User: The target is COPZ from Hepatospora eriocheir.

Target sequence: MSIELSIKDVAYLGIHNTAGKVFYSMNFDKIDIKDLLNNIGRDEIGVYNNYTMMVDTRHTSESSDIQIVLLSKSTSNELFVRNAMDNLIMALEKYIKKWSFNRIELKYDLIVLVCNEFLYNGIILEDDYKKLLNRIEKRTFESLAGIKVNKGLASMLGKAARDVKDSFNI

Starting binder sequence: SKEEAEEIARQYEDELRILDQSLQVLKENGGTMSKKMKKSLLRFIIQTIINAIALYIQFIELAKQ

Structure prediction before any mutation:
Amino acid sequence: MSIELSIKDVAYLGIHNTAGKVFYSMNFDKIDIKDLLNNIGRDEIGVYNNYTMMVDTRHTSESSDIQIVLLSKSTSNELFVRNAMDNLIMALEKYIKKWSFNRIELKYDLIVLVCNEFLYNGIILEDDYKKLLNRIEKRTFESLAGIKVNKGLASMLGKAARDVKDSFNI
Amino acid sequence: SKEEAEEIARQYEDELRILDQSLQVLKENGGTMSKKMKKSLLRFIIQTIINAIALYIQFIELAKQ
């Protein structure tokens, strides 16, 4: 088993700006996000309720800065979690490059993919920057060219795409 | 081979996990997303579904051998 199994360490992961806009959040412990946003300060490590709050502030040329915020359980190994968070940010920076609203918007699918490979259900899956990037680079569109797709399957795929479009009013 | 089938099964489960998390992201963040973010996430979700279907087909093809 190559995935490191650990107890749940992460209660919340979010990407926000300092004006209170939430670009991404995963909430594993029913955190009151509005209250959290009022309690994020300038310190890289702090306390929020019964959690350790870890913050990384990325300066932007815009009116507000970008913050990556992680809440960990007080029983977690803070050095391990902070190191994992730093590796996540390094991986995100590979695709975002310059932190800005426009770049987050443009690379949103990759942000979601990186976070999905990093964390699942409060458990850190991968804490290594290079391994995170390698998993993403190996994730390519599986080519349907090597798989014969019959008419029924093609119709099913078309129906699935329409159902998703209808669900999101696209 | 048995090893190939096991690797495809692991990849299939990874795609389902990623799908589950991505749907949760949409549920939790959809109200504050821009139209471009929603489109980007939707394309990603559709691709993840396609990846899962392709892996399932590959698994079935190996079972025929």

All structures and binding effects here are computed predictions, not experimental measurements.

Binder Asn51, in the second helix, only grazes target Arg139. How would N51R change engagement with the target?

Advisor: It is predicted to strengthen engagement. Arg51 lies against target Arg139 and Ile147 and hydrogen-bonds to the Ala145 backbone. Its reach into this loop probably outweighs the nearby like charge and the loss of binder contacts with target Phe168 and Leu157. N51R enters the parent sequence.

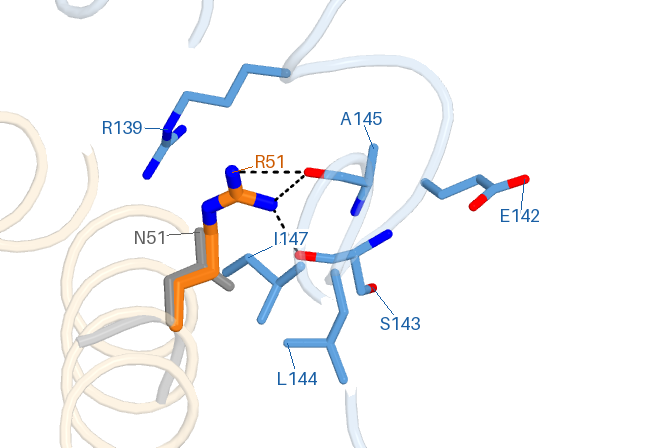
N51R near target Arg139, Ala145 and Ile147, with the old side chain gray, the new one orange and target residues blue. These views use one predicted model apiece and draw its polar contacts as dashes; a bond that most other predictions lack is treated as absent in the text.

User: Binder Asp14, in the first helix, has no stable target contact, and Lys36, in the second, touches target Glu105. What is the expected effect of D14H/K36I?

Advisor: Essentially none is expected, so the parent sequence stays. His14 hydrogen-bonds to target Glu117, and Ile36 still touches Glu105. The new bond may be offset by removing a positive charge beside that glutamate.

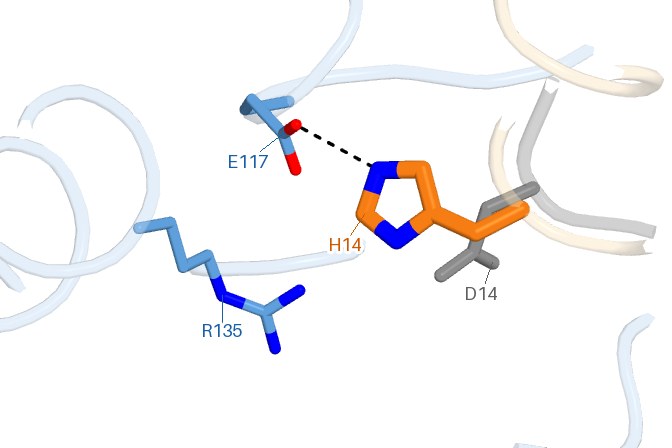
D14H with target Glu117 and Arg135.

User: Binder Ser34, in the loop between the helices, hydrogen-bonds to target Glu105, while Arg51 contacts target Arg139, Ala145 and Ile147. Would S34N/R51Q bind better or worse?

Advisor: Worse, according to the prediction, and the mutant is dropped. Asn34 keeps the bond to target Glu105, but Gln51 touches only target Ser143. Losing arginine's loop contacts is the likelier cause, though the changes come together.

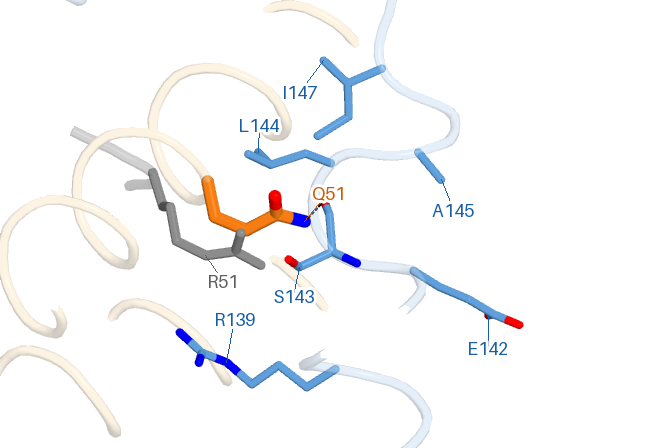
R51Q beside the target loop from Arg139 to Ile147.

User: Binder Gln21, in the first helix, touches target Tyr120 and hydrogen-bonds to Asn116 and the Leu119 backbone. Binder Thr48, in the second, hydrogen-bonds to target Arg139. How would Q21N/T48D alter engagement?

Advisor: Modelled engagement weakens greatly, so neither change is kept. Asn21 retains target Asn116 and Tyr120 but loses the Leu119 bond, while Asp48 forms a salt bridge with target Arg139. The shorter amide may fall short, or the new charge may be costly to bury.

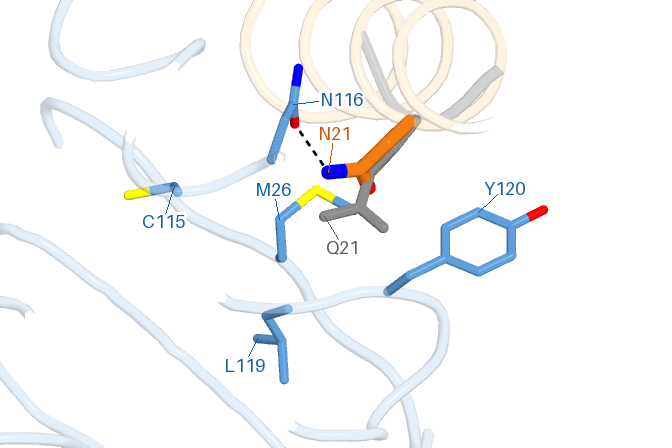
Q21N with target Asn116, Leu119 and Tyr120.

User: Binder Ile18 touches target Arg139 and bonds through its backbone to Asn116. Binder Phe44, on the other helix, rests against target Asp109, Val112, Leu113 and Arg139. What should I18Y/F44L do to binding?

Advisor: It is expected to enhance binding, and both changes join the parent sequence. Tyr18 spans target Asn116, Glu117 and Arg139 and hydrogen-bonds to Glu117, though binder Arg17 loses its salt bridge there. Leu44 keeps all of phenylalanine's partners except Arg139. A smaller residue at 44 may make room for the ring at 18, but neither change is tested alone.

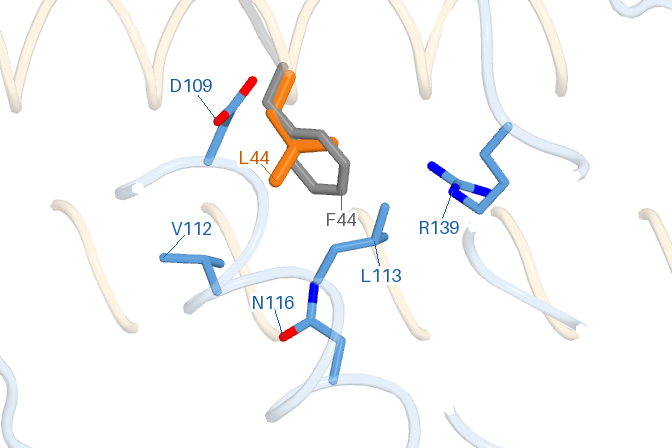
F44L with target Asp109, Val112, Leu113 and Arg139.

User: Binder Asp20 hydrogen-bonds to target Tyr120, and Met37, early in the second helix, nestles against target Phe101, Glu105 and Tyr108. Is binding better or worse after D20Y/M37I?

Advisor: The prediction is worse, leaving the parent sequence as it is. Tyr20 touches target Tyr120 without the hydrogen bond, and the shorter, branched Ile37 no longer reaches target Phe101. Either difference could contribute.

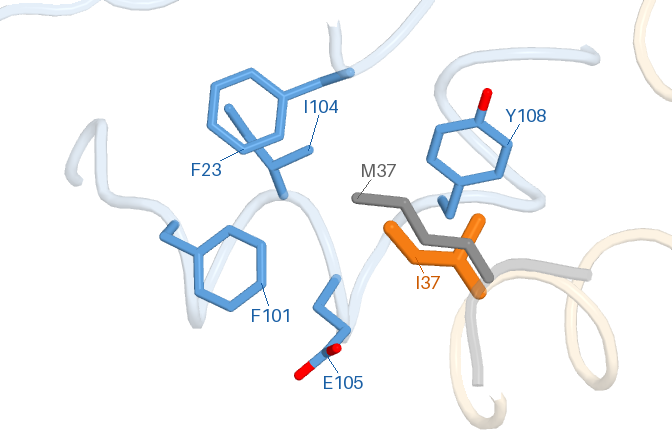
M37I among target Phe101, Glu105 and Tyr108.

User: Binder Gln21 now bonds to the backbones of target Asn116 and Leu119 and touches Tyr120. How would Q21E affect engagement?

Advisor: Predicted engagement is about unchanged, and the change is not adopted. Glu21 still lies against target Asn116 and Tyr120 but loses both hydrogen bonds. Those bonds therefore seem dispensable here, perhaps because filling the space matters more.

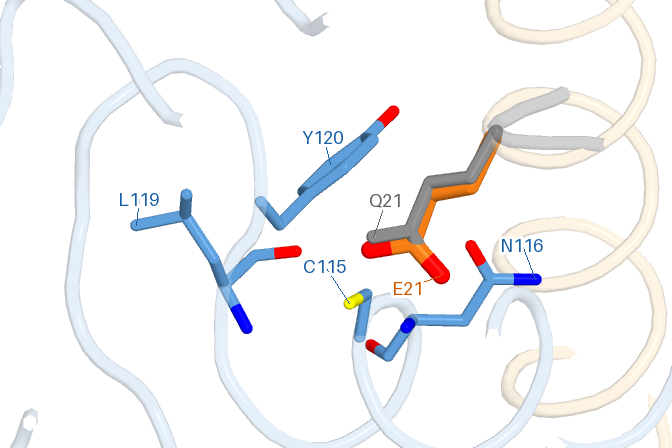
Q21E with target Asn116, Leu119 and Tyr120.

User: In the binder's second helix, Gln47 only brushes target Arg139, and Gln58 bonds to the target Lys148 backbone. What effect is expected from Q47T/Q58K?

Advisor: No real effect is expected, so the parent sequence stands. Thr47 remains marginal, and Lys58 finds no lasting partner. Other binder contacts are traded, gaining target Phe168 and losing Ala161, which may even out.

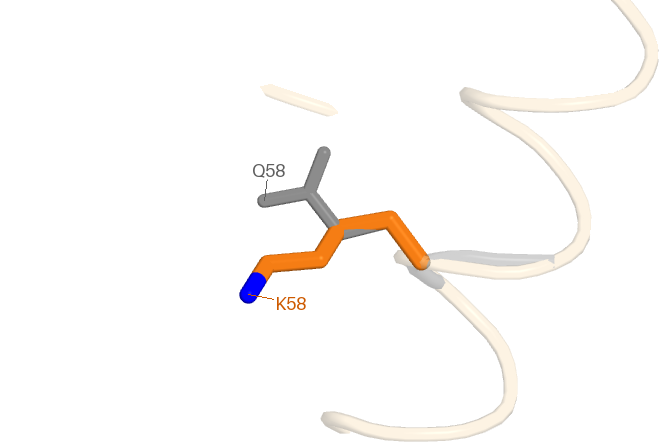
Q58K, with no target residue near enough to draw.

User: Binder Glu4, near the N-terminus, has no stable target contact, and Arg43 touches target Ile170. Would E4I/R43H bind better or worse?

Advisor: Neither; modelled binding is similar, and the mutant is set aside. Ile4 and His43 have no persistent partners, while binder Leu26 and Leu42 pick up target Phe168. The arginine's contact at the target's C-terminal end appears easy to replace.

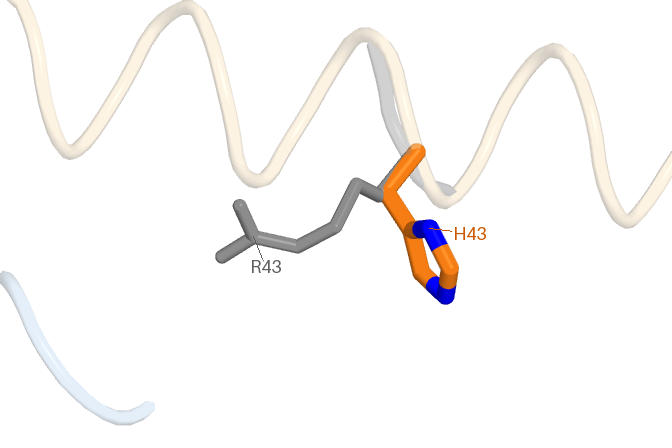
R43H, with no target residue close enough to show.

User: Binder Gln21 contacts target Asn116, Leu119 and Tyr120, and Ser40, in the second helix, hydrogen-bonds to target Asp109. How would Q21N/S40D change engagement?

Advisor: It leaves predicted engagement much the same, and is not carried forward. Asn21 bonds to target Asn116 and the Leu119 backbone and touches Met26. Asp40 loses serine's bonds and faces the like charge of target Asp109, a tolerance the contacts do not explain. With Asn21 accepted here, T48D becomes the likelier cause of the earlier large loss, although the parent sequences differ.

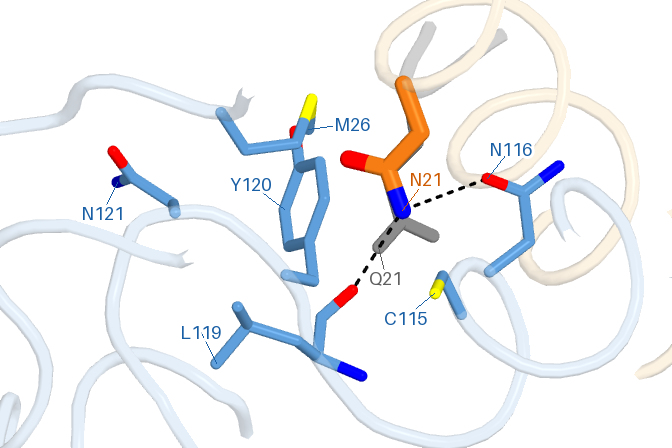
Q21N with target Met26, Asn116, Leu119 and Tyr120.

User: Binder Gln24, in the first helix, touches target Met26, and Met37 meets target Phe101, Glu105 and Tyr108. What is the expected effect of Q24E/M37Q?

Advisor: Binding is expected to stay about level, so the parent sequence remains. Glu24 keeps target Met26. Gln37 gives up target Phe101 but hydrogen-bonds to the Phe23 backbone. Unbranched and flexible like methionine, it may compensate in a way isoleucine cannot.

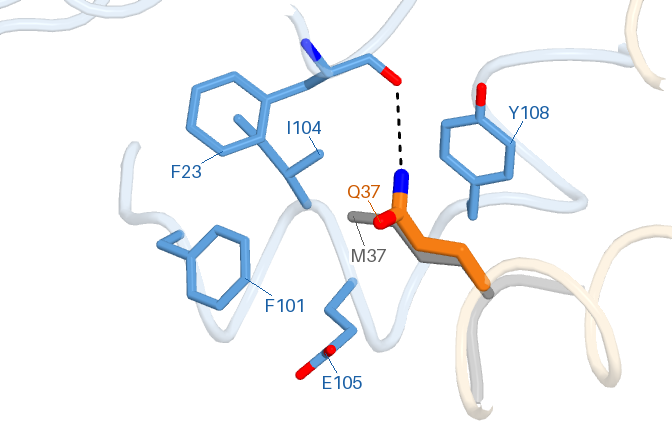
M37Q with target Phe23, Phe101, Glu105 and Tyr108.

User: In the binder's first helix, Gln11 grazes target Gly146 and Ile147, and Asp14 now forms a salt bridge with target Arg135. Better or worse after Q11E/D14H?

Advisor: Better, as modelled, and both changes enter the parent sequence. Glu11 takes over the salt bridge with target Arg135, while His14 hydrogen-bonds to both Arg135 and Glu117. Binder Arg17 also regains its bridge to target Glu117. D14H brought no gain alongside K36I, so the benefit may depend on Glu11 supplying the negative charge that position 14 gives up.

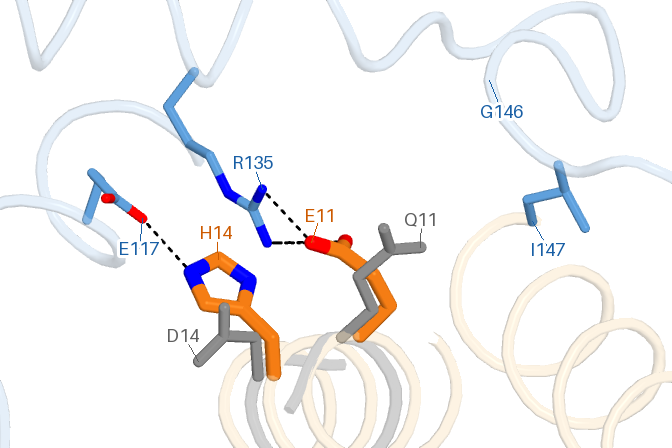
Q11E and D14H with target Glu117, Arg135, Gly146 and Ile147.

User: Binder Met37 sits among target Phe23, Phe101, Glu105 and Tyr108, and Arg51 contacts target Arg139, Ala145 and Ile147. What would M37Y/R51M do to engagement?

Advisor: It weakens predicted engagement sharply and is discarded. Tyr37 exchanges the two target phenylalanines for Ile104, and binder Ser34 loses its bond to target Glu105. Met51 touches target Arg139 and Leu144 but loses Ile147 and the Ala145 bond. An oversized ring and a lost loop anchor are both plausible causes.

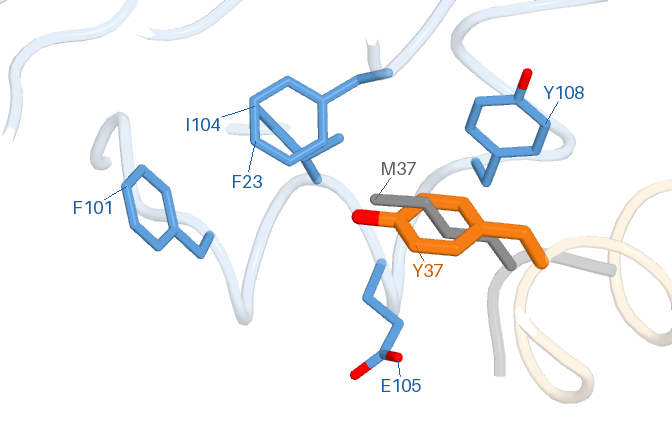
M37Y with target Phe23, Phe101, Ile104, Glu105 and Tyr108.

User: Binder Glu15 forms a salt bridge with target Arg139, and Ile57, late in the second helix, touches target Leu153. What is expected of E15R/I57P?

Advisor: It is expected to diminish binding greatly, so the parent sequence is retained. Arg15 pairs with target Glu142 but confronts the positive Arg139, and Pro57 has no lasting contact. The binder settles differently, its Glu11 and His14 moving from target Arg135 to Arg139. Charge reversal and proline's tendency to break helices could each be responsible.

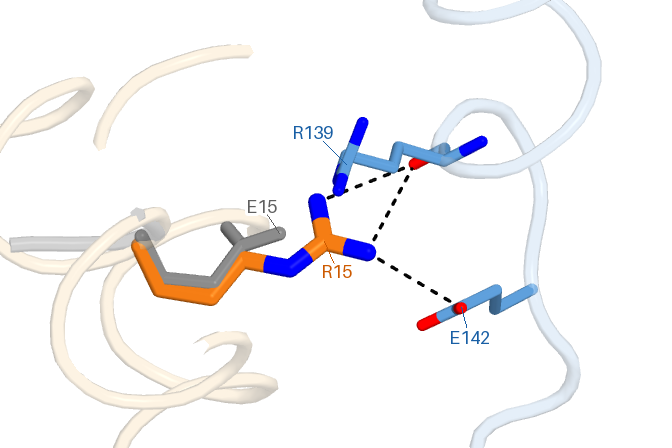
E15R with target Arg139 and Glu142.

User: Binder Gln24 touches target Met26, and Gln47 now touches target Phe141. Would Q24W/Q47W bind better or worse?

Advisor: Worse in the prediction, and it is not kept. Trp24 stays on target Met26, while Trp47 moves to target Glu142, Ser143 and Ala161. Binder Glu28 loses its hold on target Met26 and Asn27, suggesting that the added bulk disturbs neighbouring contacts.

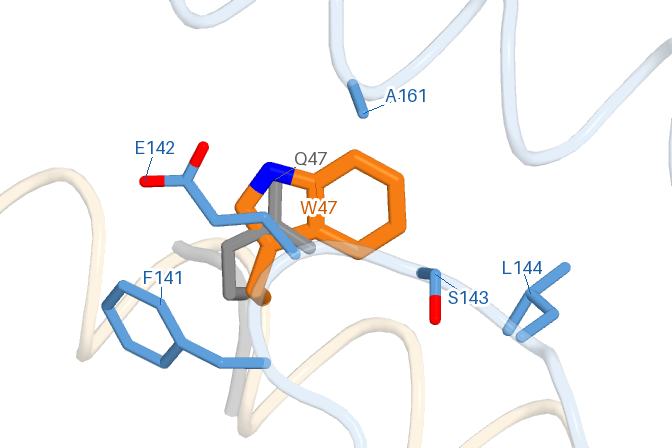
Q47W with target Phe141, Glu142, Ser143 and Ala161.

User: Binder Ser34 hydrogen-bonds to target Glu105. How would S34N alone change engagement?

Advisor: Computed engagement is essentially unchanged, and serine stays. Asn34 makes the same bond, so either small polar residue seems adequate. This supports R51Q as the cause of the loss with S34N/R51Q, albeit in a different parent sequence.

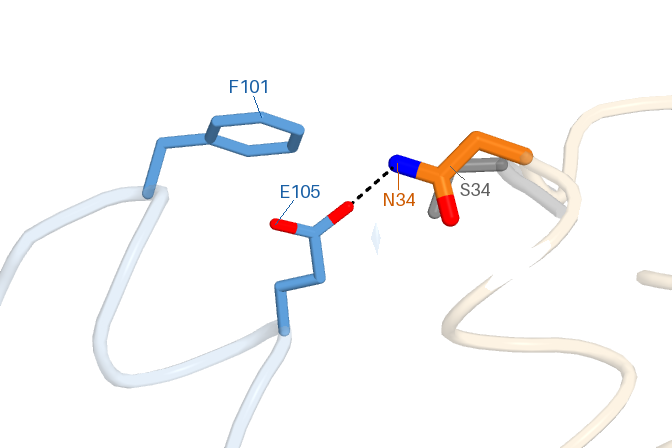
S34N with target Phe101 and Glu105.

User: Which design is best overall, and what does this target want from a binder?

Advisor: The best carries Q11E/D14H/I18Y/F44L/N51R. It is predicted to bind far better than the starting design, with a confidently modelled interface.

Final binder sequence: SKEEAEEIAREYEHELRYLDQSLQVLKENGGTMSKKMKKSLLRLIIQTIIRAIALYIQFIELAKQ

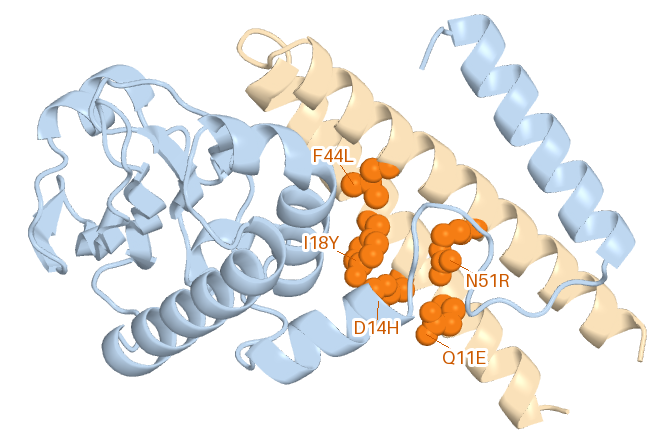
The final complex, with the target pale blue, the binder pale orange and side chains that differ from the start as orange spheres.

The predictions favor a polar network from the binder's first helix: Glu11 and Glu15 facing target Arg135 and Arg139, with His14, Arg17 and Tyr18 converging on target Glu117. From the second helix, they favor leucine at 44 against target Val112 and Leu113, alongside Tyr18, and a flexible, unbranched residue at 37 beside target Tyr108. Arginine at 51, reaching the target's Ala145 backbone and Ile147, is the only gain shown by a single change.

Binder position 21 accepts glutamine, glutamate or asparagine, position 34 accepts serine or asparagine, and positions 4, 43 and 58 appear forgiving. The predictions disfavor pairs that replace Arg51, put isoleucine or tyrosine at 37, add aspartate at 48, place tryptophans at 24 and 47, or combine a positive charge at 15 with a helical proline, though each partner's share remains uncertain.